Mutating a nanobody against a bacterial sulfurtransferase

A surface that mixes acidic side chains with aromatic rings poses a chemical problem: a binder has to cover the rings without stripping water from charges it cannot pair. The site considered here, on a sulfurtransferase from Pseudomonadota, is such a surface, spread over helices and loops. The binder is a nanobody of 117 residues. All structures and binding effects described here come from computation, and none has been observed experimentally.

Target sequence: MVPGRGRGVETVSDESSQLYVAGEPISLDAEGFLVDREHWFPEVAEALADRDGVQLGEDHWWLIEFVRDHHARYGNPPLMRVVVAEYRKRRPDSRGSRDLYRLFPDGPVREACRYGGLPKPDWCI

Starting nanobody: EVQLVESGGGLVQTGGSLRLSCTASGSIFDLLYMGWYRQVPGTQYELVAGIMRSGRKVYEDSVKGRFTISRDNAKNTLYLQMNSLKPEDTGMYYCAGMETIPFKRSWGQGTQVTVSS

Computed backbone of the complex, before any changes:
């Protein structure tokens, strides 16, 4: 994430906070990641994206589920090159990483993990 | 594509009970998430209760302790047991399921719940 601007703004890196989804308090860290992954359900992803002004579409959900499945199997997020390869199988005419960054400007793997209730990827700082 | 059909709605007095059923055209075991949603005329849809493939359940605050979501994989059916009903529970209740391949949310056509007096 690029620091700083926004506003009107944005980022300012922020406080730990709570997000309320269906009346469930969802605790977030300062970067907007879930503190407790067991509290995630699909409406949490939609609420997080709404805060960013993003409406989750079919391709967003595909990547969110891809990173969730990968984490469940291997304990870590997928490498970007793996994501691009799988995305091209689904979208053969895609421009690969360019289309993924259009969907998730602040980083496809990072933001898919964040919306998916997963830990921040280690290499994504 | 999964097709979902709700049933069990009706008219009931305050304090009464209803059990909603949602029968799927295919296995619900493959669904990531299923949920019950409701809409009071003139409002947005709201999640009432959801159940993850893992079995974890989520309830909207106003229904906690009164409603129970469950599923029977052998019958491909999602249930919502609704106890201690209040007039503010009145609305159209929809079943929804989230598939993963392709990733999409499928909706039923709804069943009306009306809680009187």

Residues are numbered sequentially along each chain, without an antibody numbering scheme. Mutations are always in the binder, mostly within its three binding loops, CDR1, CDR2 and CDR3. Each mutant is made from and compared with the current lead, initially the starting nanobody.

Q: What happens with p.Lys57Thr in CDR2, plus p.Ile101Pro and p.Pro102Ser in CDR3?

A: The modelled interface improves greatly, and this mutant becomes the current lead. Binder Ile101 had no steady contact and Pro102 only grazed target Glu58, whereas Pro101 and Ser102 both form backbone hydrogen bonds to target Arg90. Moving the rigid proline may reshape the loop to suit that arginine. Binder Tyr33 also trades target Glu43 for packing on Trp40 and Trp61 and a hydrogen bond to Glu65. Position 57 has no steady contact before or after.

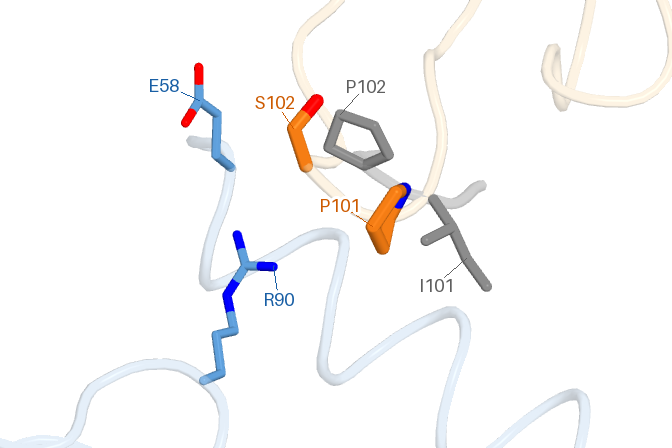
Binder mutations p.Pro102Ser and p.Ile101Pro near target Glu58 and Arg90, with old side chains gray, new ones orange and target residues blue. Throughout, dashed lines are the polar contacts of just the one model drawn; the description keeps to bonds found in a majority of the models.

Q: How does p.Tyr33Leu in CDR1 fare alongside p.Phe103Trp and p.Arg105Tyr in CDR3?

A: The modelled interface deteriorates sharply, with no reliable pose. In the current lead, binder Tyr33 hydrogen-bonds to target Glu65 and Arg68, Phe103 lies against target Glu58, Trp61, Trp62 and Glu65, and Arg105 forms a salt bridge with target Glu46. The mutant removes a hydroxyl and a positive charge while enlarging a ring, and any of these could be responsible.

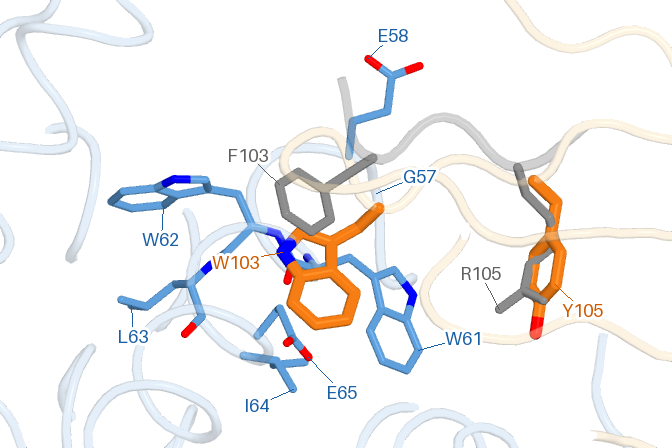
Mutations p.Phe103Trp and p.Arg105Tyr, overlaid on the current lead's pose, with target Glu58, Trp61, Trp62 and Glu65.

Q: What about p.Leu32Lys in CDR1, p.Met52Leu in CDR2 and p.Phe103Leu in CDR3?

A: This mutant is predicted to bind more weakly, in a shifted pose. Binder Lys32 forms salt bridges with target Glu65 and Asp69, where leucine simply packed on Glu65. However, binder Leu52 keeps target Phe41 but loses Trp40, and Leu103 reaches only target Gly57 and Trp61. The new charge pairs apparently fail to repay the lost packing.

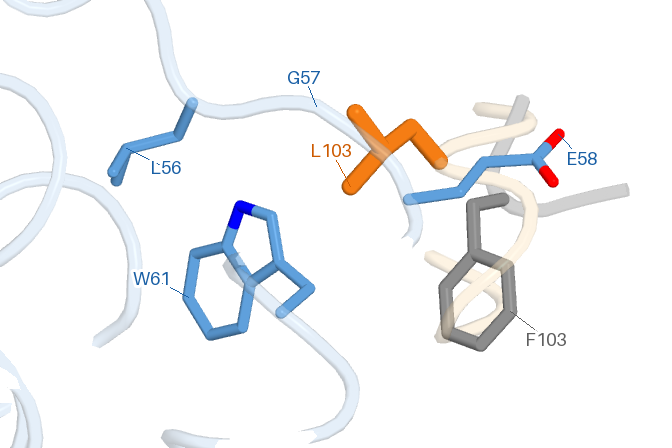
Mutation p.Phe103Leu near target Gly57, Glu58 and Trp61, with the old binder overlaid on the new pose.

Q: What follows from p.Tyr33Trp in CDR1 with p.Met98Ile and p.Arg105Ser in CDR3?

A: Predicted binding is far weaker, and no dependable pose emerges. Tryptophan lacks the hydroxyl of binder Tyr33, branched isoleucine may fit target Trp61 less well than flexible Met98 does, and serine cannot replace the salt bridge from Arg105 to target Glu46. Their separate effects are unknown.

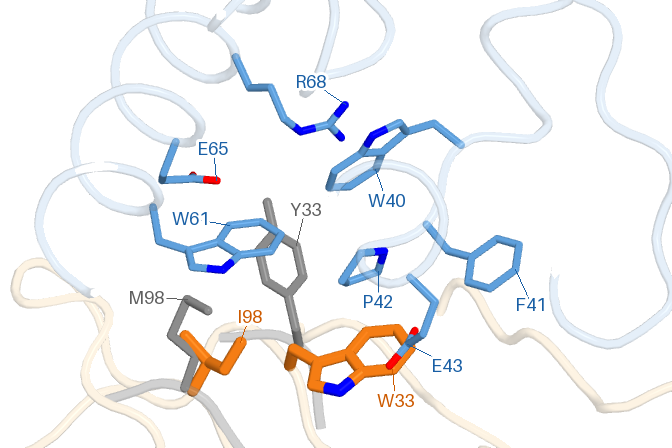
Mutations p.Tyr33Trp and p.Met98Ile, overlaid on the current lead's pose, with target Trp40, Pro42, Trp61, Glu65 and Arg68.

Q: Suppose each loop changes, through p.Leu32Ile, p.Val58Ile and p.Ser102Asp?

A: The modelled interface deteriorates badly. Binder Ile32 loses leucine's contact with target Glu65, while Ile58 packs on target Phe41 just as valine did. Binder Asp102 gives up the backbone hydrogen bond to target Arg90 and merely brushes it and Glu58, whose like charge may be unwelcome. Binder Tyr33 returns to target Glu43, leaving Trp40, Trp61 and Glu65.

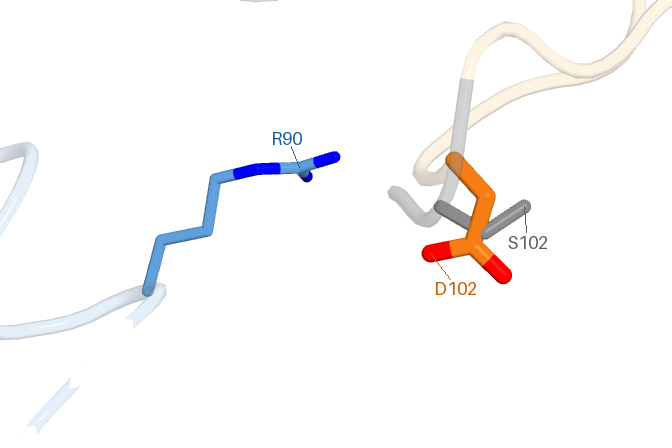
Mutation p.Ser102Asp beside target Arg90.

Q: What do the neighboring CDR3 mutations p.Ser102Gln and p.Phe103Asn do?

A: Much weaker binding is predicted, without a credible pose. Binder Ser102 bonded to target Arg90 through its backbone, which glutamine could do in principle. Asparagine, though, is small and polar, so it seems a poor substitute for the ring of binder Phe103 against target Trp61 and Trp62.

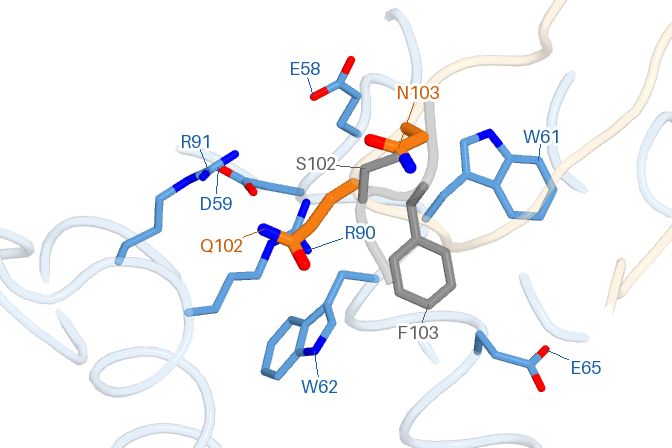
Mutations p.Phe103Asn and p.Ser102Gln, overlaid on the current lead's pose, with target Trp61, Trp62, Glu65 and Arg90.

Q: And p.Leu32Arg in CDR1, combined with p.Met98Glu and p.Phe103Ile in CDR3?

A: Here the modelled interface deteriorates severely, and the binder cannot be placed with confidence. Binder Arg32 could in principle pair with target Glu65, which leucine packed against. But Glu98 brings a charge where methionine touched target Trp61, and Ile103 removes a ring from the same tryptophan, plausibly spoiling a hydrophobic patch.

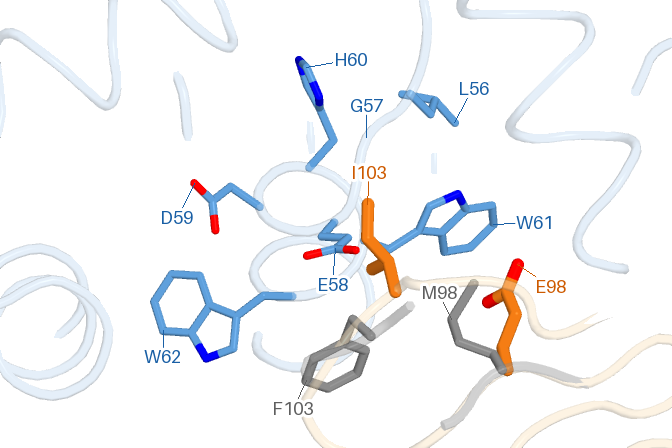
Mutations p.Phe103Ile and p.Met98Glu, overlaid on the current lead's pose, with target Glu58, Trp61 and Trp62.

Q: What comes of pairing p.Leu32Phe in CDR1 with p.Phe103Tyr in CDR3?

A: The mutant is predicted to bind more tightly and becomes the current lead. Binder Phe32 extends leucine's packing on target Glu65 to Pro42 and Trp61. Binder Tyr103 stops packing on target Glu58, but stays on Trp61, Trp62 and Glu65 and adds a hydrogen bond to Glu65. Tyrosine seems suited to this spot, offering a ring to the tryptophans and a hydroxyl to the acid, though the two mutations share the credit. The pose shifts, moving binder Tyr33 back to target Glu43.

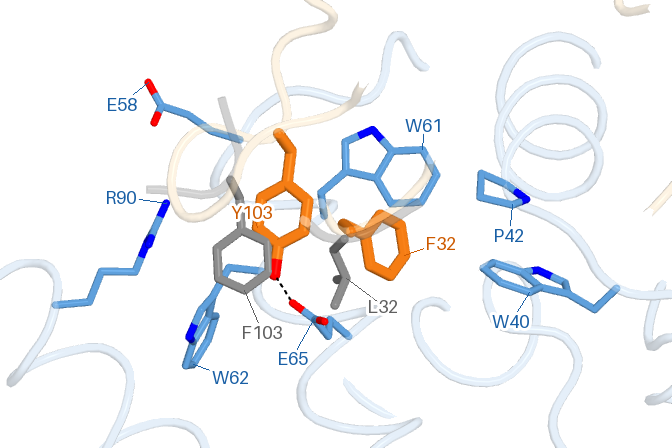
Mutations p.Phe103Tyr and p.Leu32Phe with target Pro42, Trp61, Trp62 and Glu65.

Q: What is the effect of p.Phe32Arg and p.Tyr33Asn in CDR1, with p.Tyr103Leu in CDR3?

A: A steep fall in predicted binding, with no trustworthy pose. The replaced binder rings together covered target Pro42, Trp61 and Trp62, and the tyrosines hydrogen-bonded to target Glu43 and Glu65. Losing so much flat surface at once probably leaves too little to seat the binder.

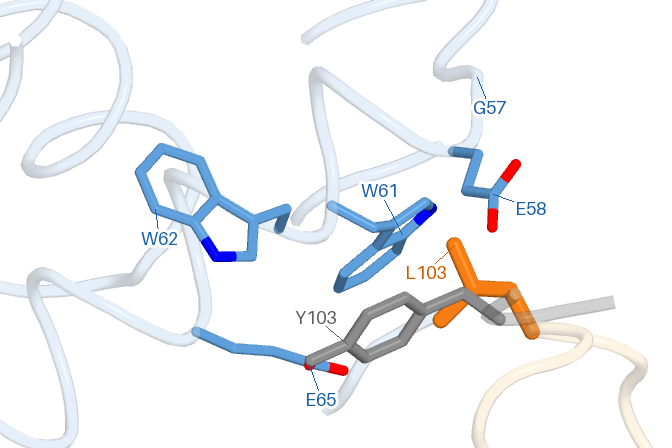
Mutation p.Tyr103Leu near target Trp61, Trp62 and Glu65.

Q: How about p.Tyr33Trp in CDR1, this time with p.Arg56Ser and p.Val58Asn in CDR2?

A: Predicted binding is about the same, so the current lead stays. Binder Trp33 keeps target Pro42 and exchanges Glu43 for Phe41. Ser56 loses arginine's hydrogen bonds to the backbone of target Glu38 and Trp40, and Asn58 only skims target Phe41, where valine packed. In the shifted pose, binder framework residue Leu47 gains a backbone hydrogen bond with target Ala22, so gains may offset losses. Tryptophan at 33 is evidently tolerable in this setting.

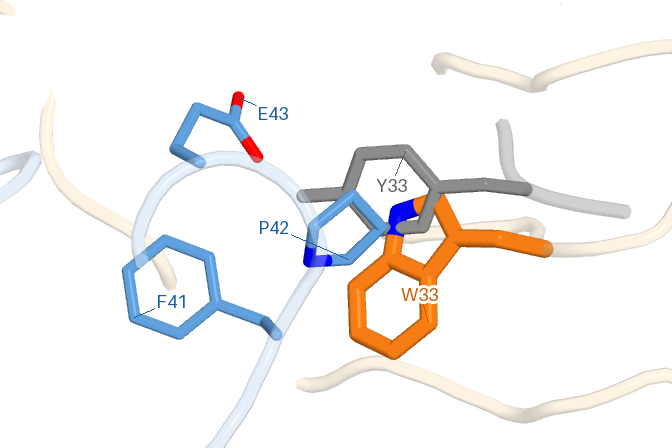
Mutation p.Tyr33Trp with target Phe41, Pro42 and Glu43.

Q: Where do p.Phe32Tyr in CDR1 and p.Pro101Asp and p.Tyr103Ser in CDR3 take the design?

A: The modelled interface deteriorates as the pose moves. Binder Tyr32 gains target Trp40 and a hydrogen bond to Glu65, but leaves Pro42 and Trp61. Ser103 also leaves target Trp61, though it touches Glu58 and Trp62 and makes a backbone hydrogen bond to Glu65. Asp101, like the proline in the current lead, hardly meets the target. Uncovering Trp61 may explain the decline, as may the lost salt bridge from binder Arg53 to target Glu65.

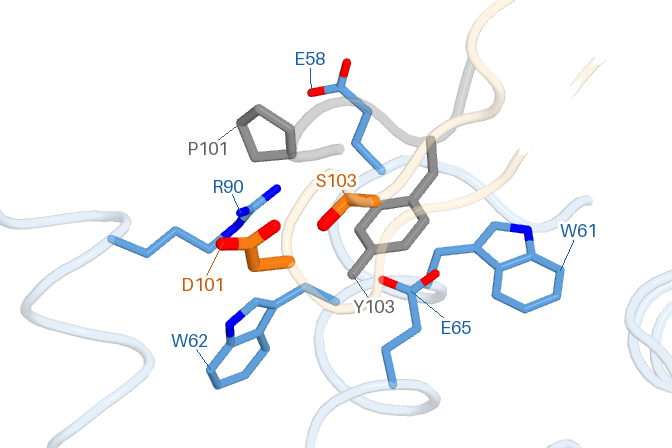
Mutations p.Tyr103Ser and p.Pro101Asp with target Glu58, Trp61, Trp62 and Glu65.

Q: What happens when p.Val58Tyr in CDR2 joins p.Met98His and p.Ser102Arg in CDR3?

A: The mutant is predicted to bind far more weakly, and its pose is uncertain. Binder Val58 rested on target Phe41, Met98 rested on target Trp61, and Ser102 lightly touched target Glu58. The replacements are bulkier or more polar and might not fit, but no contacts are available to confirm this.

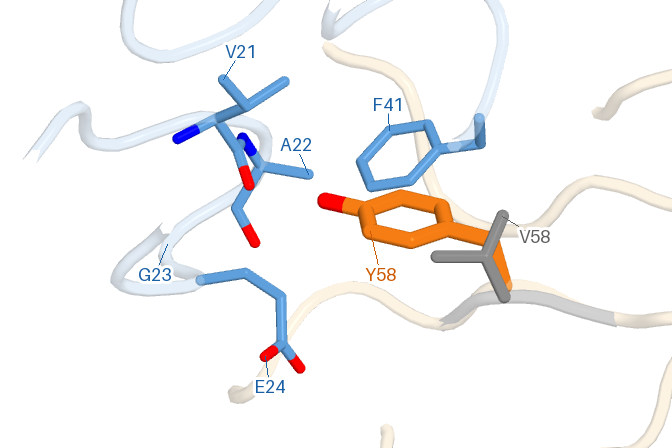
Mutation p.Val58Tyr, overlaid on the current lead's pose, with target Ala22, Glu24 and Phe41.

Q: What of p.Tyr59Phe in CDR2 with p.Ser102Thr and p.Tyr103His in CDR3?

A: The modelled interface deteriorates markedly. Binder positions 59 and 102 have at most glancing contacts before and after. His103 retains the packing on target Trp61, Trp62 and Glu65 but loses the hydrogen bond to Glu65, perhaps because it is shorter than tyrosine. Binder Phe32 also comes away from target Pro42 and Trp61, so the cost may spread beyond the mutated positions.

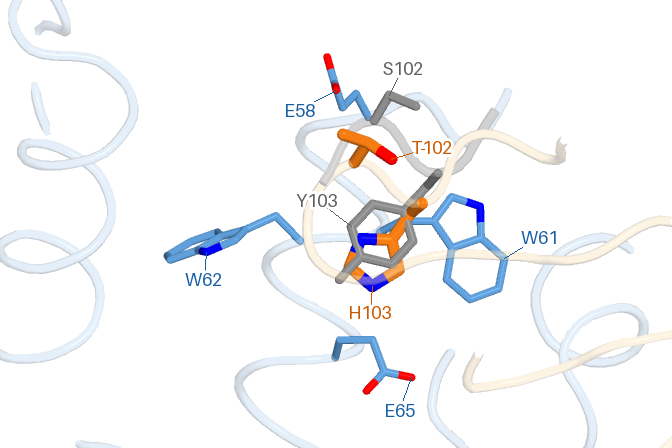
Mutations p.Tyr103His and p.Ser102Thr with target Glu58, Trp61, Trp62 and Glu65.

Q: How does the design respond to p.Phe29Ser and p.Leu31Phe in CDR1, with p.Arg56Ser in CDR2?

A: The modelled interface improves, making this the current lead. Binder positions 29 and 31 have no steady target contact in either form, and Ser56 gives up the hydrogen bonds to target Glu38 and Trp40, so direct contacts do not explain the gain. The effect may come through the shifted pose: binder Phe32 moves from target Pro42 to Trp40, Tyr33 moves from target Glu43 to Phe41, and framework Tyr37 packs on target Glu43.

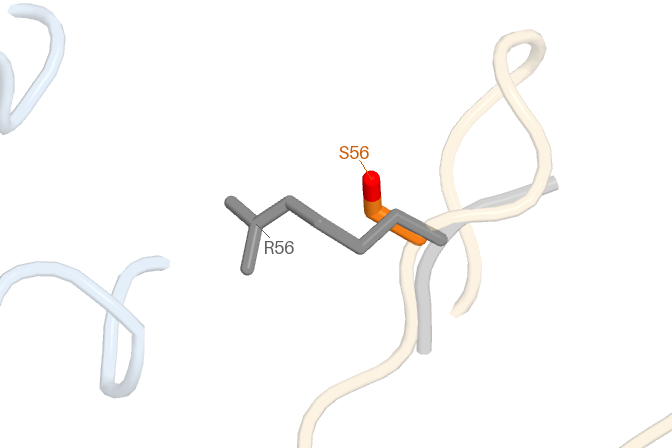
Mutation p.Arg56Ser, with the old binder overlaid on the new pose and no target residue near enough to draw.

Q: What results from p.Tyr33Trp in CDR1, p.Tyr59Asp in CDR2 and p.Tyr103Glu in CDR3?

A: Weaker binding is predicted. Binder Trp33 packs on target Phe41 and Pro42 just as tyrosine did, and position 59 remains peripheral. Glu103 is the likelier cause: it keeps target Trp61 and touches Gly57, but loses Trp62 and Glu65, and brings a negative charge to an already acidic helix.

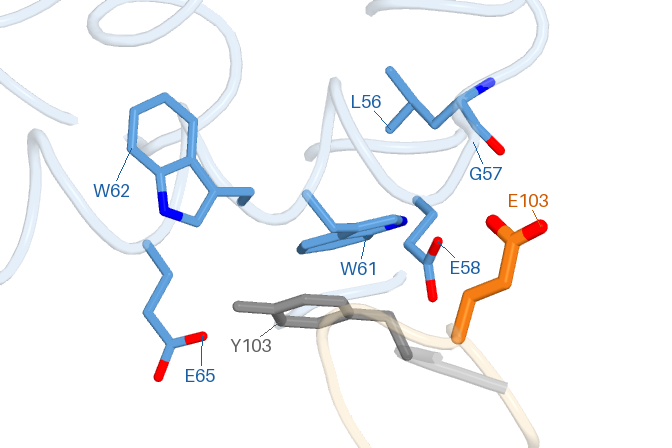
Mutation p.Tyr103Glu with target Gly57, Trp61, Trp62 and Glu65.

Q: What do p.Met98Lys and p.Tyr103Lys, both in CDR3, make of this surface?

A: The modelled interface deteriorates drastically, leaving no convincing pose. Binder Met98 packed on target Pro42 and Trp61, and Tyr103 on target Trp61, Trp62 and Glu65. Although lysines complement the nearby glutamates, these positions seem to need uncharged surface against the tryptophans.

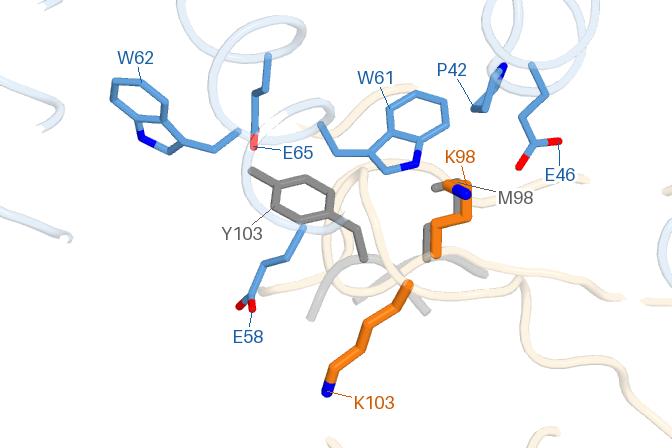
Mutations p.Tyr103Lys and p.Met98Lys, overlaid on the current lead's pose, with target Pro42, Trp61, Trp62 and Glu65.

Q: What is the outcome of p.Phe32Leu in CDR1 with p.Arg105Leu in CDR3?

A: This mutant is predicted to bind more weakly. Binder Leu32 keeps target Trp61 and Glu65 but no longer reaches Trp40. Leu105 still packs on target Glu43, yet cannot form arginine's salt bridges with Glu43 and Glu46. Binder Tyr103 also slips off target Trp62. Either mutation could account for the loss.

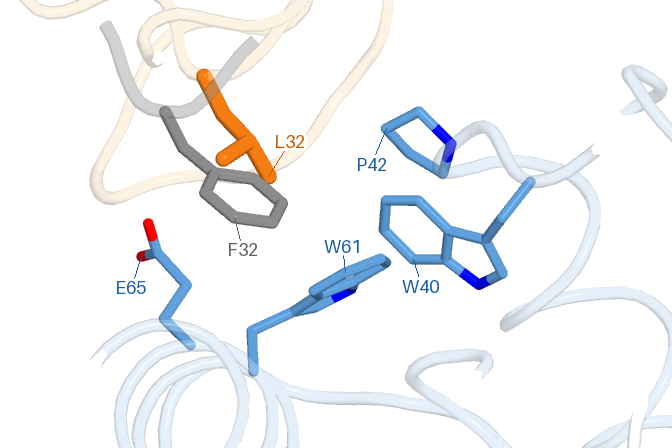
Mutation p.Phe32Leu with target Trp40, Pro42, Trp61 and Glu65.

The best design overall carries p.Phe29Ser, p.Leu31Phe, p.Leu32Phe, p.Arg56Ser, p.Lys57Thr, p.Ile101Pro, p.Pro102Ser and p.Phe103Tyr. Its interface is modelled with confidence, and it is predicted to bind far more tightly than the starting nanobody.

Final sequence: EVQLVESGGGLVQTGGSLRLSCTASGSISDFFYMGWYRQVPGTQYELVAGIMRSGSTVYEDSVKGRFTISRDNAKNTLYLQMNSLKPEDTGMYYCAGMETPSYKRSWGQGTQVTVSS

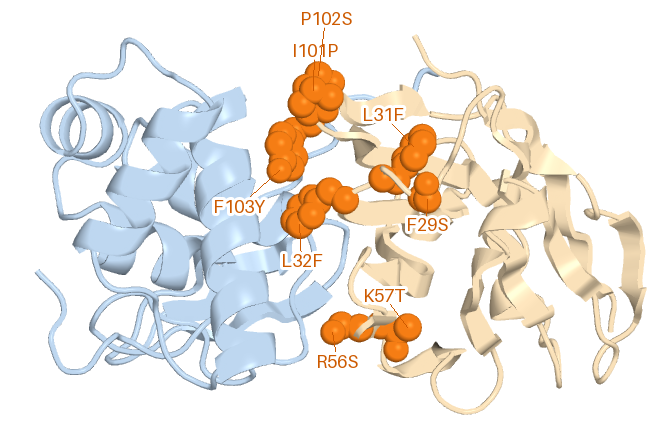
The final complex, with the target pale blue, the binder pale orange and side chains that differ from the start as orange spheres.

Because the mutations came in groups, preferences at single positions are inferences. The predictions favor covering target Trp61 and its neighbors with binder Phe32, flexible nonpolar Met98 and Tyr103, which also hydrogen-bonds to target Glu65. They favor an aromatic ring at binder position 33 against target Phe41 and Pro42, and Pro101 followed by a small Ser102, perhaps for loop shape.

Around this core, the favored design pairs binder Arg105 with target Glu43 and Glu46, and binder Arg53 with target Glu65, while Arg56 appears dispensable. Binder Met52 and Val58 add packing on target Trp40 and Phe41 respectively. The framework contributes too, with binder Tyr37 hydrogen-bonding to target Glu43, Tyr45 to the backbone of target Arg5 and Gly6, and Leu47 to that of target Ala22.

The predictions argue against charges at binder positions 32, 98 and 103, against replacing the rings at 32 and 103 with smaller side chains, against enlarging Ser102, and against giving up the positive charge at 105.